An arginine in a surface loop stands out at this site on bacterial adenylyl-sulfate kinase, flanked by glycine-rich backbone and a hydrophobic patch. The binder is a nanobody, numbered sequentially rather than by an antibody scheme. All structures and changes in binding described here are predictions, not measurements.

Target: MNVKSTNISWHRALVDREMREKLLGQNGILIWFTGLSGSGKSTIASELEMRLYNMGRLTYLLDGDNVRHGLNSNLGFTKEDRIENIRRTAEVCKLFVDSGIITISTFISPFKDDRDKVRKLLGKDFVEVYVDCPLEVCESRDPKGIYKKARNGEIKDFTGVDSPYEVPDNPEIVVSTNLDTVQQCVNKILDFLSCKVQE

Starting nanobody: EVQLVESGGGLVQAGGSLGLSCSASGLISPDSAMGWYRQAPGKQREFVARISAVLVPLYADTVKGRFTISRDNAKNTVYLQMNSLKPEDTAVYYCSSWKGILDDYWGQGTLVTVSS

Predicted starting complex, target first:
Amino acid sequence: MNVKSTNISWHRALVDREMREKLLGQNGILIWFTGLSGSGKSTIASELEMRLYNMGRLTYLLDGDNVRHGLNSNLGFTKEDRIENIRRTAEVCKLFVDSGIITISTFISPFKDDRDKVRKLLGKDFVEVYVDCPLEVCESRDPKGIYKKARNGEIKDFTGVDSPYEVPDNPEIVVSTNLDTVQQCVNKILDFLSCKVQE
Amino acid sequence: EVQLVESGGGLVQAGGSLGLSCSASGLISPDSAMGWYRQAPGKQREFVARISAVLVPLYADTVKGRFTISRDNAKNTVYLQMNSLKPEDTAVYYCSSWKGILDDYWGQGTLVTVSS
Repeated sequence: MNVKSTNISWHRALVDREMREKLLGQNGILIWFTGLSGSGKSTIASELEMRLYNMGRLTYLLDGDNVRHGLNSNLGFTKEDRIENIRRTAEVCKLFVDSGIITISTFISPFKDDRDKVRKLLGKDFVEVYVDCPLEVCESRDPKGIYKKARNGEIKDFTGVDSPYEVPDNPEIVVSTNLDTVQQCVNKILDFLSCKVQE
Repeated sequence: EVQLVESGGGLVQAGGSLGLSCSASGLISPDSAMGWYRQAPGKQREFVARISAVLVPLYADTVKGRFTISRDNAKNTVYLQMNSLKPEDTAVYYCSSWKGILDDYWGQGTLVTVSS
């Protein structure tokens, strides 16, 4: 990792992750949704968040569009900016997970190398959810009108149109929004979380 | 083997009070959270309250201000004091204990009936 700043050192706090998790009565984890725009990532993530809230769990959802209104407001949609968007967001997710928060992230995150860096950063705390939805179905839904803009040339380097999406090799979970209901997809994620061993 | 045993359920008039307890037999992780859920007839099980191993409580909005959760770590026992009871509080109340993401252990439940 390239650190631009000089004369900085790492400081260890007296309150560590184990103490924060004991205080909260839960363990932190990152649930990272990946998939095409219009695939249903945000819908499934919002329902998952509500279900966990109704189970008395503290969650935080980091939506790919929402972070661009603040944290990432200086980033556009070039390849370089999309890479930095994911990198910066992953570092924030790590802080939330270290705080004991069940962290949910909804980013297209089309490139395997970028997702692999997030996986390396979060280690055992990383749960990749691939939201599998064929491009033609995502485009027919087009909830933001964004595919229409991409086809018209108003948006360049749009994933699935003039930029690729690289399907994950080994996601922990695959959900199929063209085949299953939102509740079925969420139940699959909750079933995985019930089986996951925590230390 | 860990078993959670609820007690204190019964019939109570609306506006009344009732105390539930849940004792854990066997070895529970000292870091475990403990809590209460309830299930009314024909409805899904819902969260009521939980308390962390360091005694930090959390309440569902529907019970906040009326219910109080407490815990005796030496006895591995969690308590739920229910005041100002309403007919809609009628349910089977389940004790639960967990350390990780989702609940590890569940009791068999105790019935609370609030008559109008």

That arginine, target R57, initially meets binder Y37, W98, I101 and D103. CDR3 residues I101 and L102 cover the patch around target I29, M55, L190 and L193, while CDR1 and CDR2 lie along target K22 to G25. Each variant is compared with the parent sequence, the best design up to that point.

The G100R variant is predicted to bind more strongly than the parent sequence. In CDR3, the glycine only grazes the target, whereas R100 hydrogen-bonds through its backbone to target N27 and reaches the backbone of target F192. The longer residue probably helps secure the loop, though contacts also shift in CDR2. R100 is carried forward.

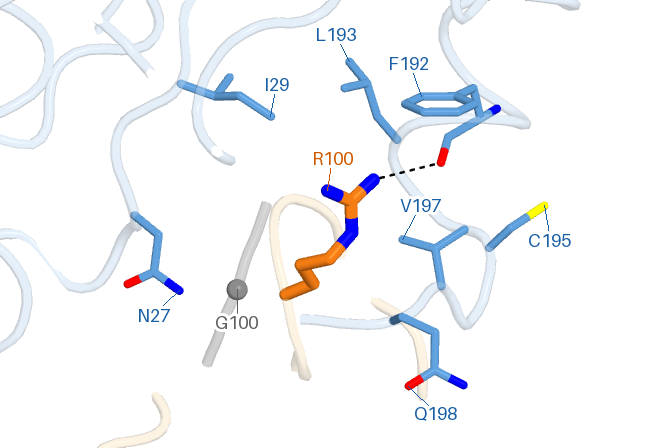
G100R near target N27 and F192, with the old side chain gray, the new one orange and target residues blue. The close-ups each come from a single predicted structure, whose polar contacts are dashed; the text counts only contacts that most of the models share.

Upon I101Y+L102M, the complex is predicted to form far less readily. These CDR3 residues had packed against target N27, I29, L190, L193 and S194. No reliable pose emerges, and the loss cannot be assigned to either substitution.

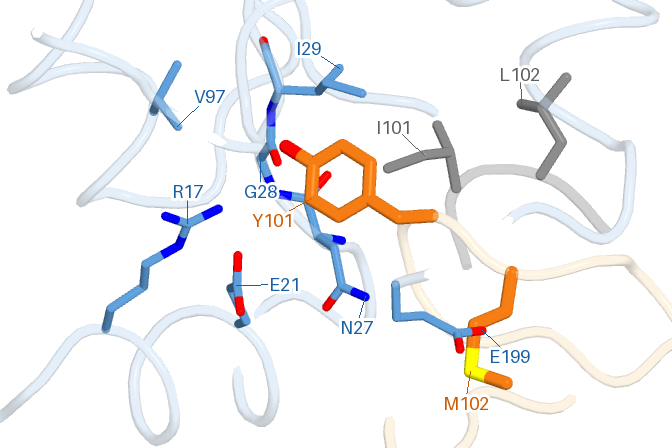
I101Y+L102M laid onto the parent pose, near target N27, G28 and I29.

Following R100Y+L102S, modelled binding is severely impaired, with no dependable pose. Tyrosine replaces the arginine that reached target F192, and a small polar serine replaces the leucine against target L190 and L193. Either could be costly.

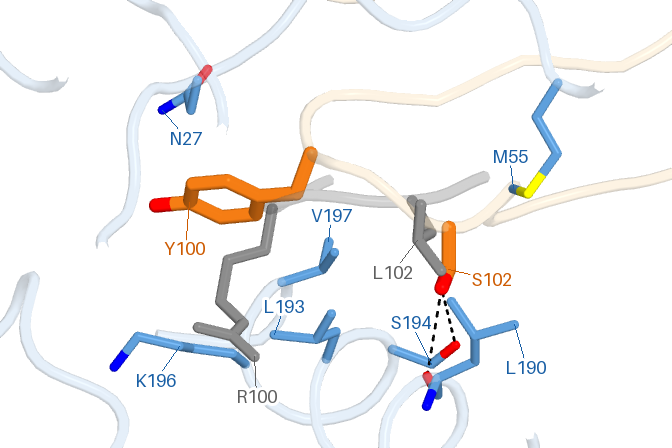
R100Y+L102S near target N27, L190 and L193.

The A33L+R100Q variant is expected to bind far more weakly and has no convincing placement. Binder A33, in CDR1, sits against target G25, where leucine may be too bulky, while glutamine shortens position 100 and removes its charge. The two effects are not separable.

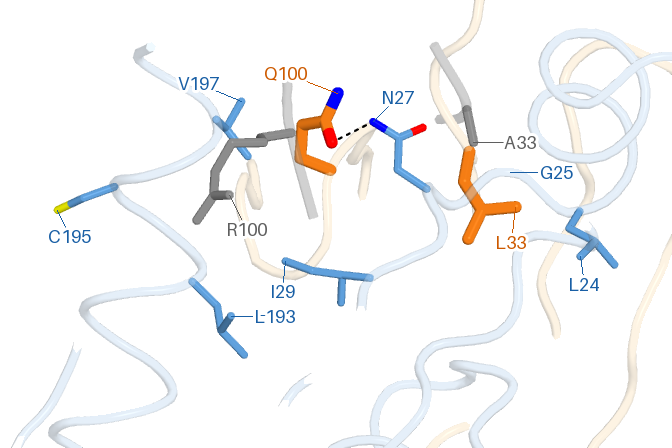
A33L+R100Q near target G25 and N27.

Upon A33N+L102I, the complex is predicted to form more readily. N33 keeps alanine's packing on target G25 and adds a hydrogen bond to its backbone, a natural partner for an amide. Binder I102 stays hydrophobic, lying on target M55 and L193 where leucine touched L190, L193 and S194. The credit belongs to the pair, and both enter the parent sequence.

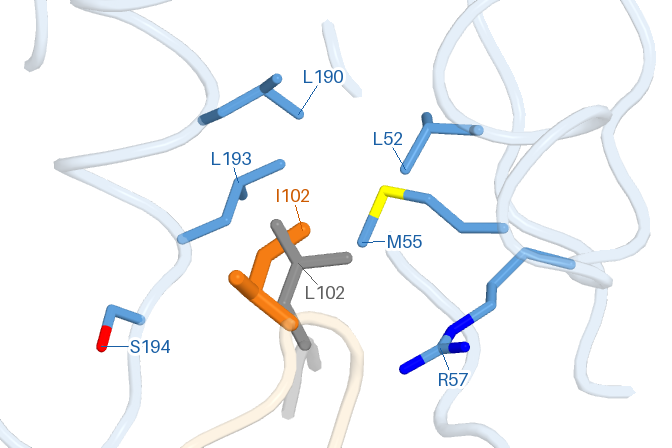
L102I near target M55, L190 and L193.

Following I101Y alone, predicted binding is greatly impaired. The isoleucine had packed on target I29 and target I102, with its backbone bonded to target R57. The ring may be hard to accommodate in this background, but without a trustworthy pose that is conjecture.

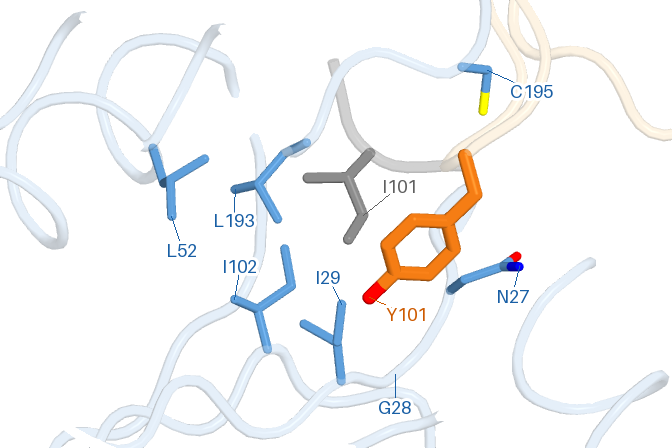
I101Y laid onto the parent pose, near target N27, I29 and L193.

The N33D variant is computed to bind far more weakly, and its placement is uncertain. Aspartate has nearly the shape of asparagine but is charged and cannot donate a hydrogen bond. The contact with target G25 therefore probably relies on a neutral donor facing a backbone carbonyl.

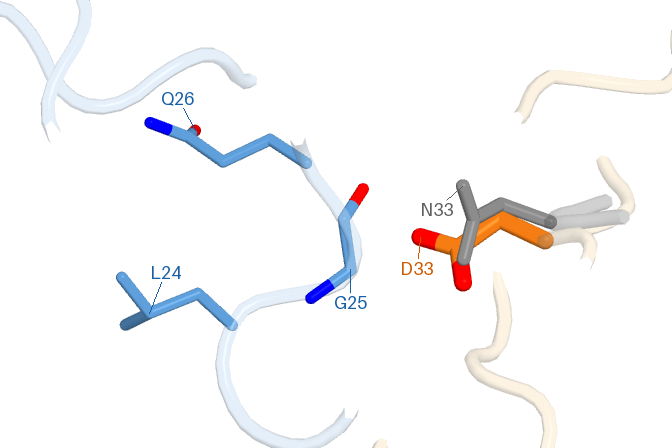
N33D beside target L24, G25 and Q26.

Upon S52G, the modelled complex forms less readily. This CDR2 serine hydrogen-bonds to the backbone of target K22, whereas glycine makes no lasting contact. Added packing by binder V54 and I101 apparently does not make up for the missing hydroxyl.

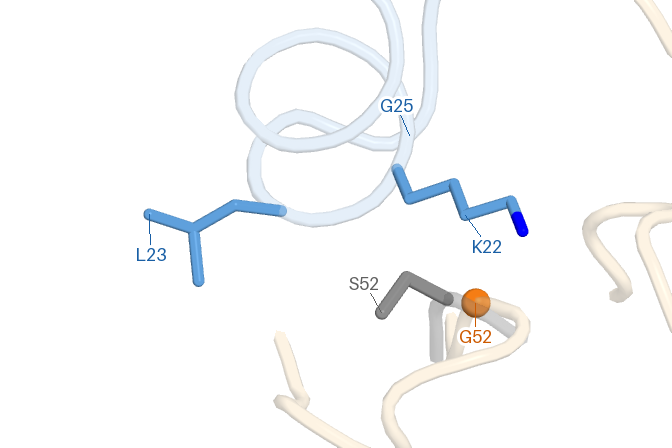
S52G near target K22, L23 and G25.

Following W98N, predicted binding is severely impaired, and no pose is well supported. The CDR3 tryptophan both hydrogen-bonds to the backbone of target G25 and packs on target R57. Asparagine could offer a donor, but probably lacks the reach and broad face to do both jobs.

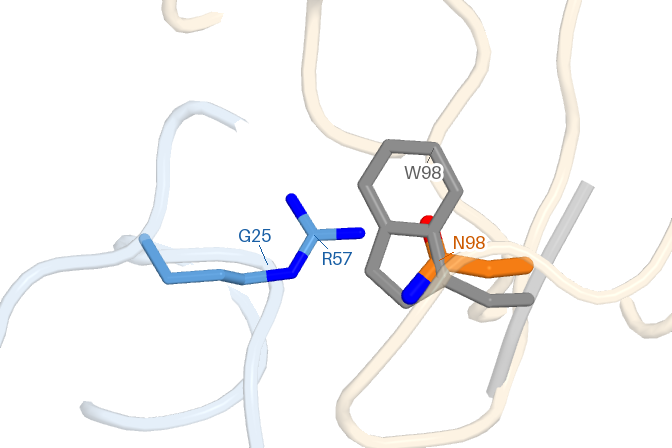
W98N near target G25 and R57.

The I101G variant is predicted to bind far more weakly. The nanobody adopts a different pose, in which G101 has no stable contact. Losing both the packing on target I29 and I102 and the backbone bond to target R57 suggests that this side chain anchors the loop.

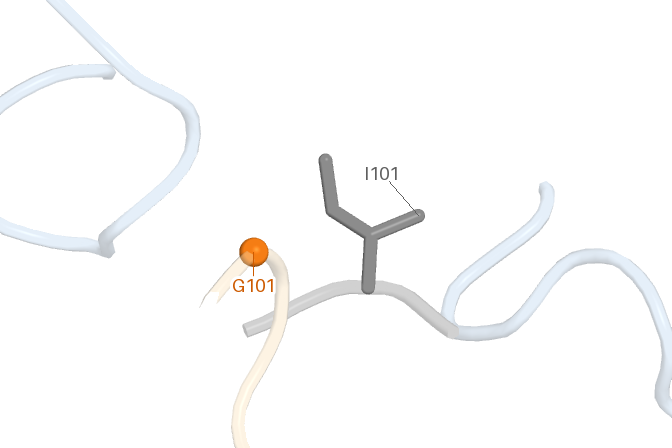
I101G with the old binder laid onto the new pose, and no target residue close enough to draw.

Upon N33D+D103E, the complex is expected to form far less readily, with no reliable pose. Glutamate keeps the charge that binder D103 uses in its salt bridge to target R57, but lengthens the side chain. Since N33D alone is already so damaging, little can be said about D103E.

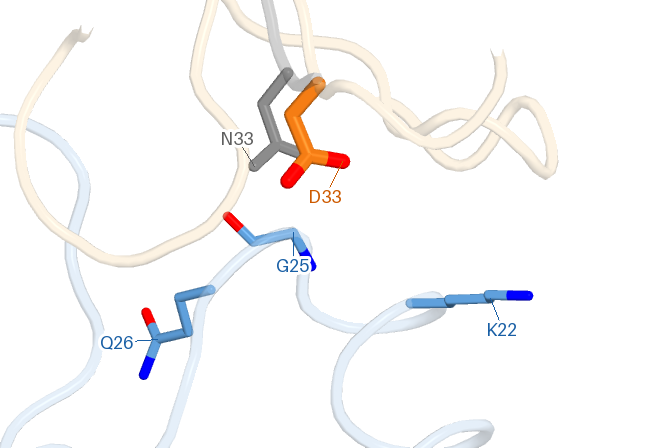
N33D near target K22, G25 and Q26.

Following L55G+I101Y, the complex shows improved predicted binding. Y101 packs on target N27, I29 and L193, giving up target I102 but keeping the backbone bond to R57. Binder V56 gains packing on target L23, and binder I102 on target L190. Position 55, in CDR2, makes no steady contact as either leucine or glycine, yet the same tyrosine fared badly without L55G. Glycine may let CDR2 settle differently, but the contacts do not explain this dependence. Both substitutions are kept.

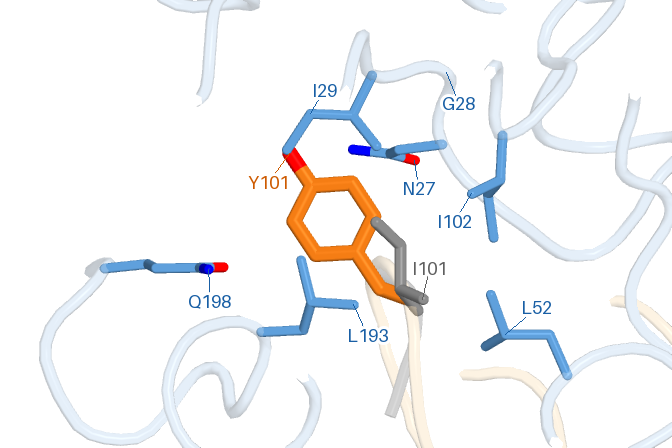
I101Y near target N27, I29 and L193.

The D31N+Y101K variant is computed to bind far more weakly and lacks a credible pose. D31N removes the CDR1 charge that pairs with target K22, although it also relieves a close approach to target E18. Y101K puts a charge at the hydrophobic patch. Either may be responsible.

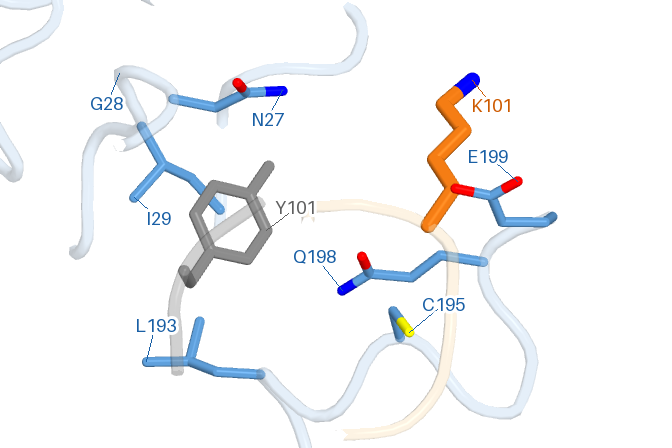
Y101K laid onto the parent pose, near target N27, I29 and L193.

Upon N33A+I102L, which restores two starting residues, the complex is predicted to form far less readily. A33 still packs on target G25 but loses the hydrogen bond. L102 touches the same target residues as isoleucine, while binder Y101 loses L193, and binder R50 gains backbone bonds but approaches the like-charged target R57. The lost bond to G25 is a plausible cause, though it is not isolated.

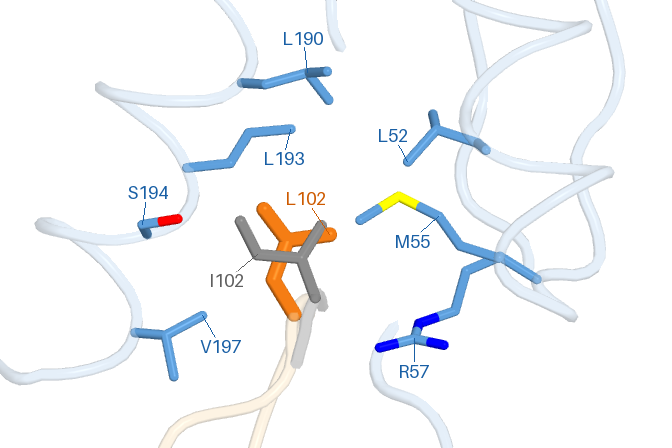
I102L near target M55, L190 and L193.

Following R50W, modelled binding is impaired. At the base of CDR2, tryptophan trades arginine's hydrogen bond to the backbone of target L24 for packing on G25 and a bond to the backbone of G56. Binder S52 and V56 lose their contacts with target K22 and L23, suggesting that the ring displaces its neighbours.

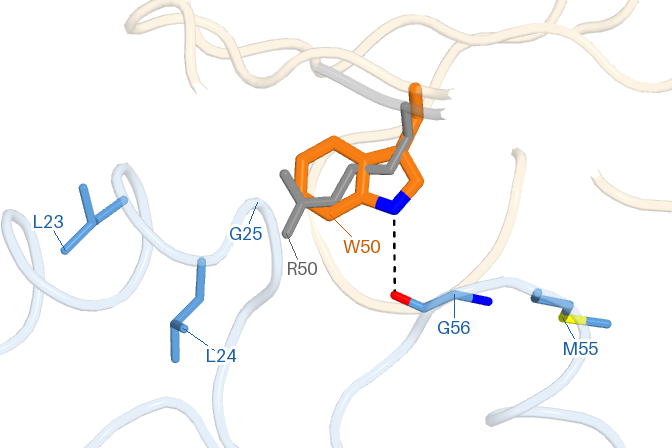
R50W near target L24, G25 and G56.

The S52Q variant is predicted to bind less strongly than the parent sequence. Glutamine bonds to the backbone of target L23 and L24 instead of K22 and packs on L24 and G25, while binder V56 loses L23. Despite the richer contacts, it fares worse than serine, as glycine did, so a short polar side chain seems to fit best.

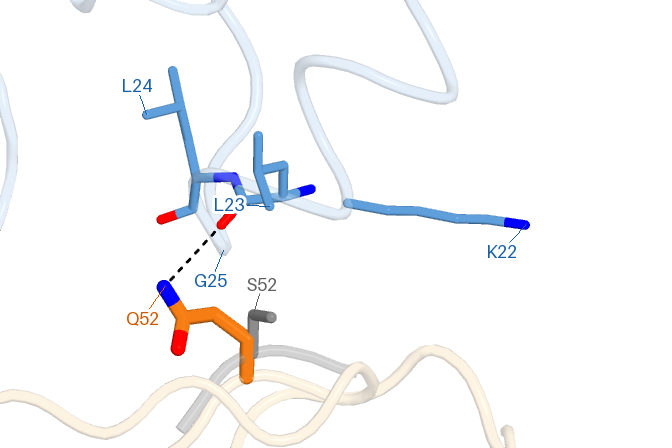
S52Q near target K22, L23, L24 and G25.

The best design overall is the L55G+I101Y variant, carrying A33N+L55G+G100R+I101Y+L102I relative to the start. It has a confidently modelled interface and is predicted to bind far better than the starting nanobody.

Final nanobody: EVQLVESGGGLVQAGGSLGLSCSASGLISPDSNMGWYRQAPGKQREFVARISAVGVPLYADTVKGRFTISRDNAKNTVYLQMNSLKPEDTAVYYCSSWKRYIDDYWGQGTLVTVSS

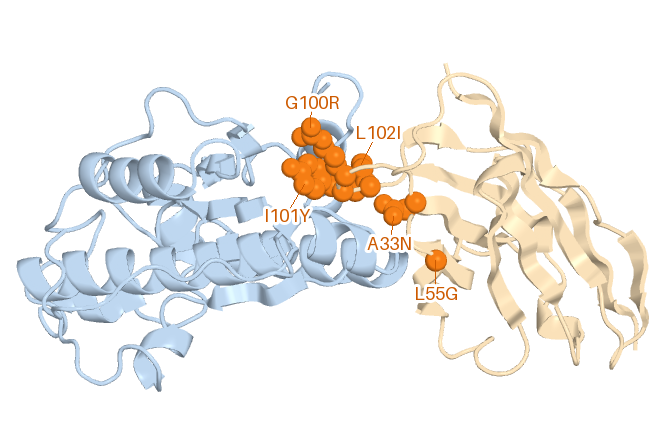
The final complex, with the target pale blue, the binder pale orange and side chains that differ from the start as orange spheres.

For this target, the predictions favor a hydrophobic CDR3 tip with well-fitted polar contacts around it. Binder positions 101 and 102 cover target I29, M55, L190 and L193, best as tyrosine and isoleucine, although the tyrosine is favored only alongside G55. Arginine is preferred at position 100, beside target N27. Binder W98 packs on target R57, and D103 supplies its counter-charge. The target backbone from K22 to G25 favors hydrogen-bond donors of the right size, namely binder N33, R50, S52 and W98, with D31 pairing with the K22 side chain.

The predictions argue against aspartate at 33, tryptophan at 50, glycine or glutamine at 52, asparagine at 98 and glycine at 101. Lysine at 101 and serine at 102 are also suspect, though each appears only in combination.